# A two-helix minibinder against a bacterial PIG-L family deacetylase

A tryptophan sits on a loop at the edge of this site, beside a helix lined with leucine, isoleucine and alanine. The target is a bacterial PIG-L family deacetylase, and the binder is a 63-residue miniprotein. All structures and binding outcomes here were computed, and none came from an assay.

Target sequence: MTKRVLVVAAHADDETLGCGGTIAMHVSQGDSVTVMFMTDGVSSRNNNSDDSSRRKTASNQAMTALGVSDVRQLNFPDNKMDSVPLLDVVKHIEIVIDDIKPEIVYTHFALDLNVDHRVTHSAVMTACRPLSWSSIKKILSFEVLSSTEWNSSSIEQFFPNYIVDISDFWNKKLAALKCYDDEMRKFPHSRSYKCVEALAILRGASHGFNKAEAFTVERILAE

Starting binder: MKEKKYTDEETRQTTRFFRYILRELRRIRRANPDEDTPRGRHAHEALEEVMNLRDEFLEEARQ

This is the structural model for those sequences.
Amino acid sequence: MTKRVLVVAAHADDETLGCGGTIAMHVSQGDSVTVMFMTDGVSSRNNNSDDSSRRKTASNQAMTALGVSDVRQLNFPDNKMDSVPLLDVVKHIEIVIDDIKPEIVYTHFALDLNVDHRVTHSAVMTACRPLSWSSIKKILSFEVLSSTEWNSSSIEQFFPNYIVDISDFWNKKLAALKCYDDEMRKFPHSRSYKCVEALAILRGASHGFNKAEAFTVERILAE
Amino acid sequence: MKEKKYTDEETRQTTRFFRYILRELRRIRRANPDEDTPRGRHAHEALEEVMNLRDEFLEEARQ
């Protein structure tokens, strides 16, 4: 059966870094994937239309590379989503949930270093309240290099317990990352192509997968 | 060229990243020591592949 999948990412590139291979896997299985971006980067860069246009072009190309045709772009203030009442963020996510009625939701890890990632996580969990009429069966949180792993060691770290084999989709993830080349950092930065590959090897290593993406389970409803 | 290939901060961040990844991979290999099994062989190969990526970084950083 075709599954309806929603990915909620704060910034364009987070979805590819966190679950690009998993998105490609869903598309290959005939699933309906919607990617929702909470910010567009405009508010943090003030009056630079060339940068905004370049960012939109990059995300459109990345979504094409992953096989995603349904993209929802919001314009919450970049790196200032905590300046927006949480309820307002929740309501915008609920509109998309009501429209597509997703069965699977992917979003950011709860204790990510980036404030927009944390606000997005909180808003998704609130919007996905387990009500008897809800379509949502799985909620999974992804990690983003140069954000998730940089948080304080005194805070609960990302300990994934849901592993997706992306060996067959690694080349699509890499192709989508290359669409975001301006956002990627040079090796040896952790947001670099070599470091993304090293993480994927690690996440597959204990399960016999050549490359994997890893998630924490926020909720699974078995029927 | 005379300039460093990587800044000191970049080198420090990547050193910490590879240290973390390799520590976890060594833990996985120790839990799966029999290289004659598919799981043990894979754990060994994964560790070797990331060590090669780290060694490539270290060589580039020396330039």

Each step made changes to the parent sequence, meaning the best design up to that point, and was compared with it.

## 1. F18Y and L25F

With F18Y and L25F, predicted affinity diminished, and the parent stayed. On the binder's first helix, F18 had rested against target F187, and L25 against target L202. The variant had no reliable pose, so the added hydroxyl or the bulkier ring can only be suspected of disturbing these nonpolar contacts.

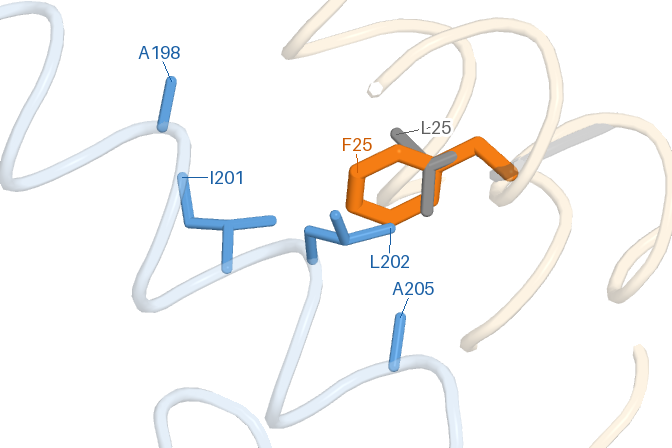
L25F near target A198, I201, L202 and A205, with the old side chain gray, the new one orange and target residues blue. Only one of the repeated predictions is pictured each time, with dashes for its possible hydrogen bonds; the text counts only contacts that most of the models share.

## 2. F17W, I21T and E49Q

Taking on F17W, I21T and E49Q brought a predicted loss of binding. Binder F17 had lain against target L145, C195 and A198, and binder I21 against target L199 and L202. Crowding by tryptophan or threonine's polarity may have outweighed any benefit of removing binder E49's charge near target E197. No dependable pose emerged to tell.

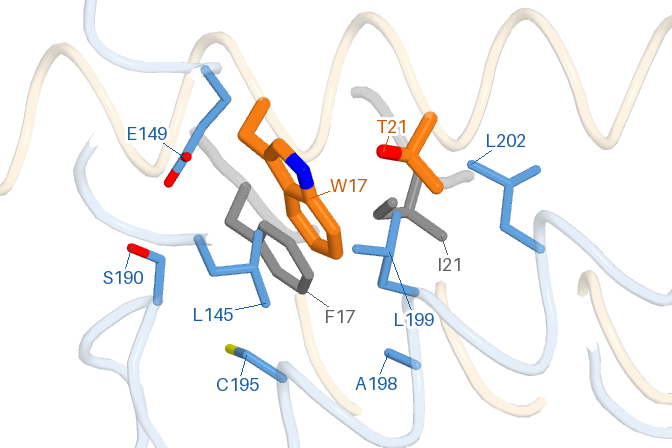
F17W and I21T among target L145, C195, A198, L199 and L202.

## 3. E24K and F57I

Here E24K and F57I kept predicted binding about steady, and neither was carried forward. Binder K24 only grazed target L202, where glutamate had packed. Binder I57 kept target F187 and traded P188 for K194. Elsewhere, binder T14 reached target F187 and binder E49 formed a salt bridge with target K211, while binder I21 lost target L199. The gains and losses may have cancelled.

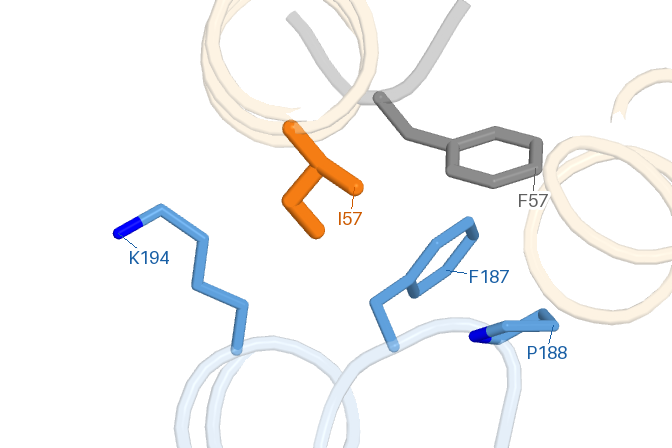
F57I beside target F187, P188 and K194.

## 4. F17M, I28V and R39F

Set against the parent, the F17M, I28V and R39F variant was inferior in modelled binding and could not be placed with confidence. Binder I28 had touched target A205 and S206, and R39, on the binder's second helix, had hydrogen-bonded to the target's S206 backbone. Phenylalanine's side chain cannot make that bond, though the shorter valine or the loss of the ring at 17 could also have mattered.

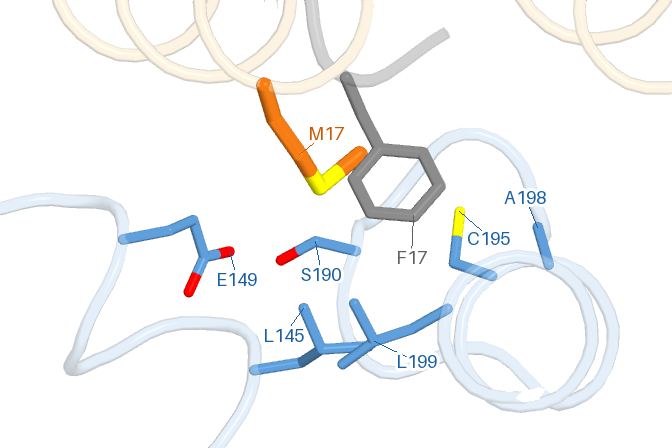
F17M near target L145, C195, A198 and L199.

## 5. R39D

The consequence of R39D alone was weakened predicted binding, with no trustworthy pose. Target S206 lies near the end of a helix, where exposed backbone carbonyls generally welcome a positive hydrogen-bond donor. Short, negative aspartate probably could not replace arginine there.

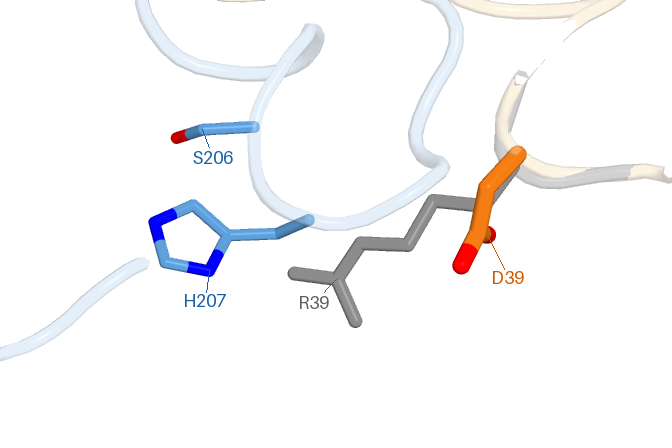
R39D next to target S206 and H207.

## 6. F17V, H42N and E48R

When F17V, H42N and E48R were applied, computed binding went down. Binder H42 had touched target A205, G208 and N210 and bonded to the F209 backbone, whereas binder E48 had no lasting contact. Valine may have underfilled the space left by binder F17, but without a credible pose the three effects could not be separated.

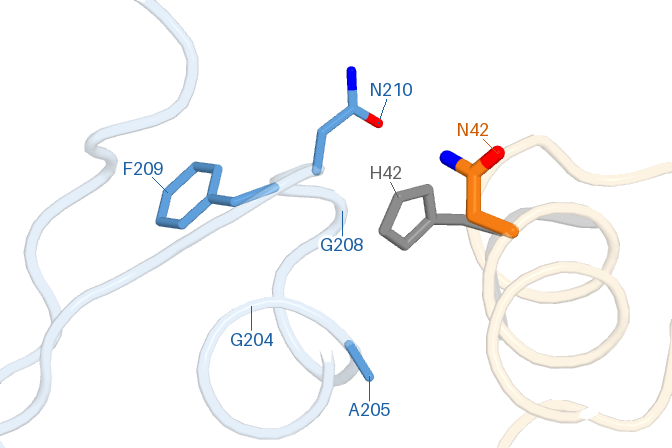
H42N, laid onto the earlier design's pose, near target G204, A205, G208, F209 and N210.

## 7. F17M and E60S

Predicted affinity diminished with F17M and E60S, and the pose was again uncertain. Binder E60 had only brushed target F187, making position 17 the likelier cause. Flexible methionine may cover that hydrophobic patch less well than a flat ring.

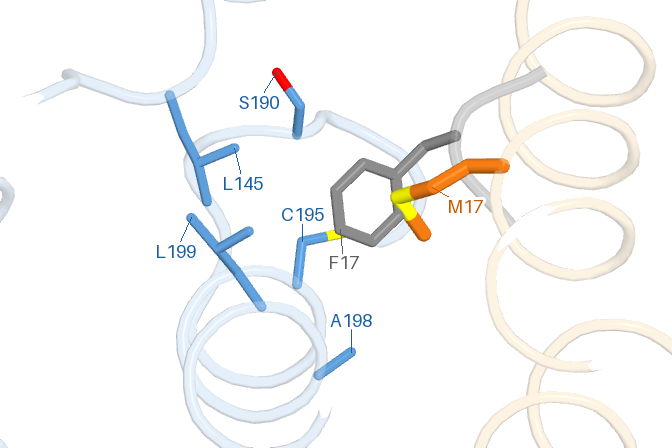
F17M facing target L145, S190, C195, A198 and L199.

## 8. Y6F, I21T and H42Y

Adopting Y6F, I21T and H42Y resulted in a modelled loss of binding, with no settled pose. Y6, in a binder loop, had rested on target F187 and P188, and the change removed only its hydroxyl. Threonine again put polarity against the target's leucines, and tyrosine may have been too large for the target loop around G208.

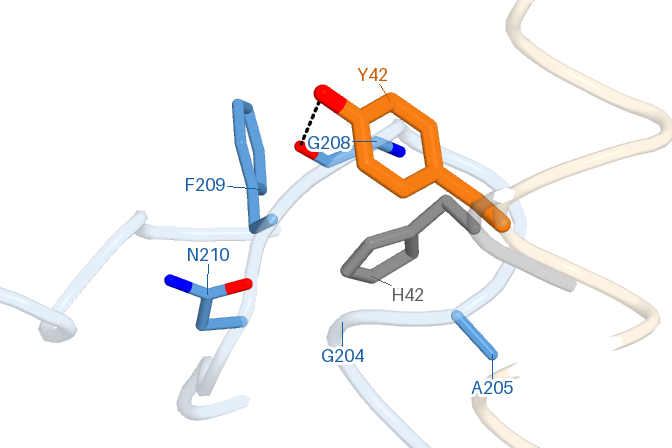
H42Y beside target G204, A205, G208, F209 and N210.

## 9. K5L and A46S

Here K5L and A46S raised predicted binding greatly, and the variant became the parent sequence. Binder position 5, in a loop, had no lasting target contact before or after, and binder S46 merely skimmed target I201 and A205, as alanine had. Binder H42 gained a hydrogen bond to the target's G204 backbone and left N210, while binder L53 lost target K194. The second helix may have seated differently, but these contacts did not explain so large a gain or show which change caused it.

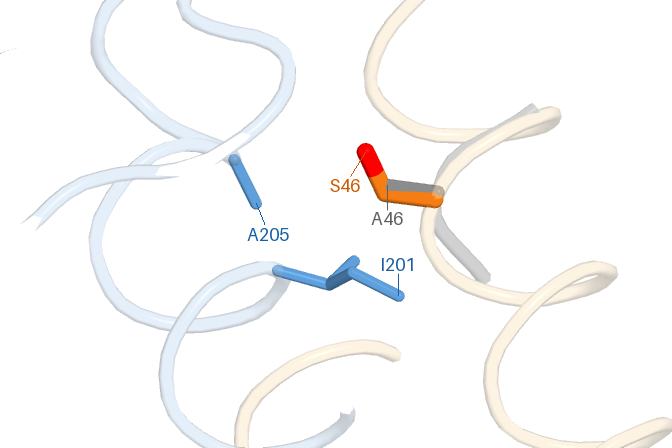
A46S opposite target I201 and A205.

## 10. H42N

Compared with the new parent, the H42N variant was superior in predicted binding and was carried forward. Asparagine kept the target's F209 backbone bond and G208 contact, giving up histidine's G204 bond and its packing against A205 and F209. Binder I28 lost target S206, but binder R39 added a bond to the target's A205 backbone and settled against H207 and G208. The smaller side chain plausibly made room for the arginine. The loss in step 6 may therefore have come from the accompanying changes or the different parent.

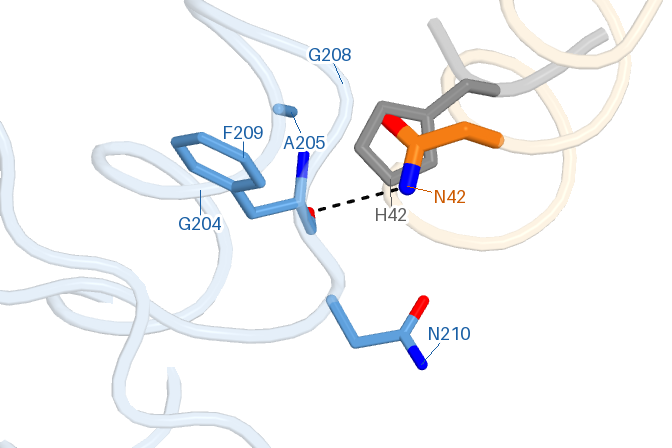
H42N alongside target G204, A205, G208, F209 and N210.

## 11. R39L and N42S

The consequence of R39L and N42S was sharply weakened predicted binding, and no reliable pose remained. Both binder residues had hydrogen-bonded to the target backbone, R39 at A205 and S206, and N42 at F209. Leucine has no side-chain donor and serine has less reach, so this polar anchor was probably lost.

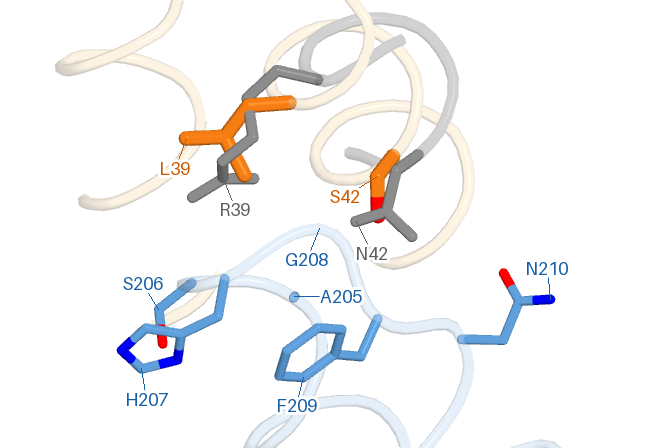
R39L and N42S along the target stretch from A205 to N210.

## 12. I21A, S46N and L53K

With I21A, S46N and L53K applied, modelled binding went far down and the pose became uncertain. Binder I21 had covered target A198, L199 and L202, and binder L53 had lain against target K194, E197 and A198. Alanine may have left a gap, lysine brought charge near target K194, and asparagine added bulk beside target I201 and A205. Any of these could have contributed.

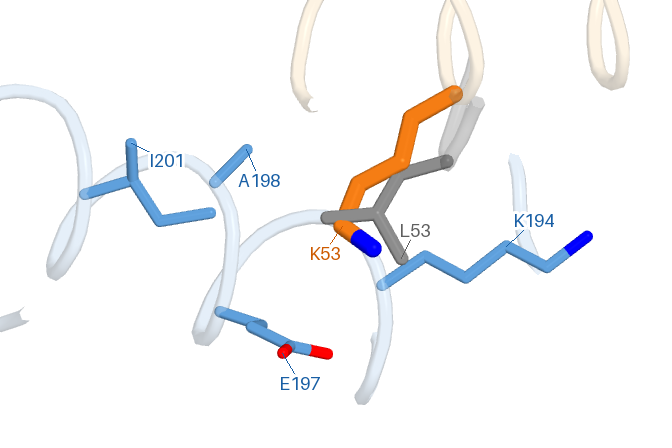
L53K near target K194, E197, A198 and I201.

## 13. F17D and F18L

Predicted affinity diminished steeply with F17D and F18L. In this parent, binder F17 touched target L145 and C195, and binder F18 touched target K194 and A198. Burying aspartate in a nonpolar patch was the likelier problem, although no dependable pose supported that reading.

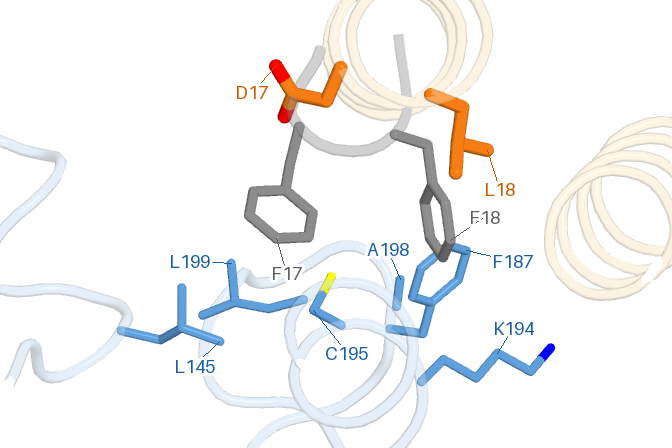
F17D and F18L among target L145, F187, K194, C195, A198 and L199.

## 14. I21T, L25I and E49A

Taking on I21T, L25I and E49A produced a large computed loss of binding, without a credible pose. Threonine and the differently branched isoleucine may have spoiled the packing around target L202. Alanine removed the repulsion from target E197, but also gave up binder E49's contact with target I201 and its salt bridge to target K211.

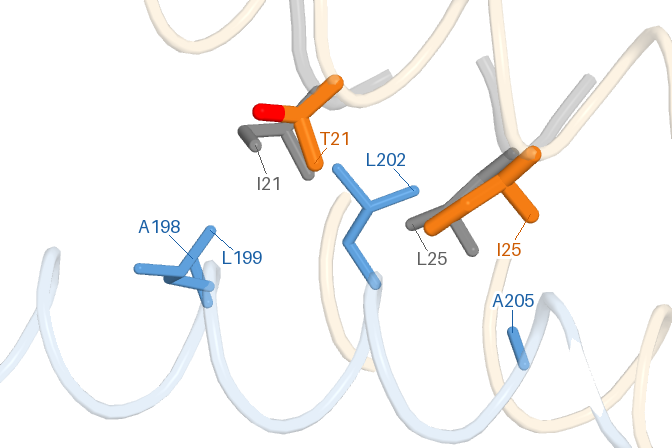
I21T and L25I facing target A198, L199, L202 and A205.

## 15. Y20W, I21V and N32Y

Here Y20W, I21V and N32Y raised predicted binding, and all three were kept. Binder Y20 had hardly reached target L202, whereas tryptophan spread across target I155, E156, L199 and L202. Binder V21 retained only L202, and binder loop position 32 still made no steady contact. Binder R23 gained a salt bridge to target E156, while binder E49 lost both its pairing with target K211 and its closeness to E197. The broad indole plausibly made up for the smaller valine, though no change was isolated.

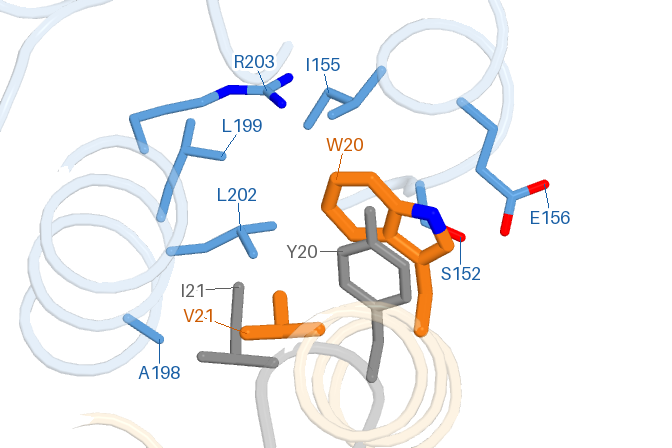
Y20W and I21V beside target I155, E156, A198, L199 and L202.

## What the predictions favor

The step 15 design was the best overall, carrying K5L, Y20W, I21V, N32Y, N42 in place of histidine, and A46S. Its predicted binding was far better than the start's, and its modelled interface was confident.

Final binder: MKEKLYTDEETRQTTRFFRWVLRELRRIRRAYPDEDTPRGRNAHESLEEVMNLRDEFLEEARQ

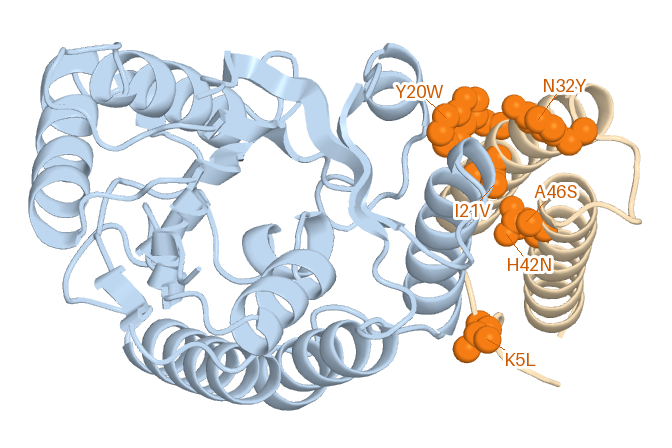
The final complex, with the target pale blue, the binder pale orange and side chains differing from the start as orange spheres.

The predictions favored hydrophobic cover for the target surface formed by L145, C195, A198, L199, I201 and L202. The binder supplied phenylalanines at 17 and 18, aliphatic residues at 21, 25, 50 and 53, and a tryptophan at 20 reaching target I155.

Along the target backbone from A205 to F209, they favored hydrogen bonding from a long arginine at binder 39 and a compact asparagine at 42, the only positions tested singly. A small serine at binder 46 accompanied the largest gain.

Polar contacts lined the edges of the final model. Binder Q13 touched target W150, R23 paired with target E156, and E60 paired with target K194. Binder Y6, E10, T14 and F57 gathered around target R191.

The predictions argued most directly against an acid at binder 39. Replacing binder F17, or putting threonine or alanine at 21, also accompanied a predicted loss every time, though always alongside other changes.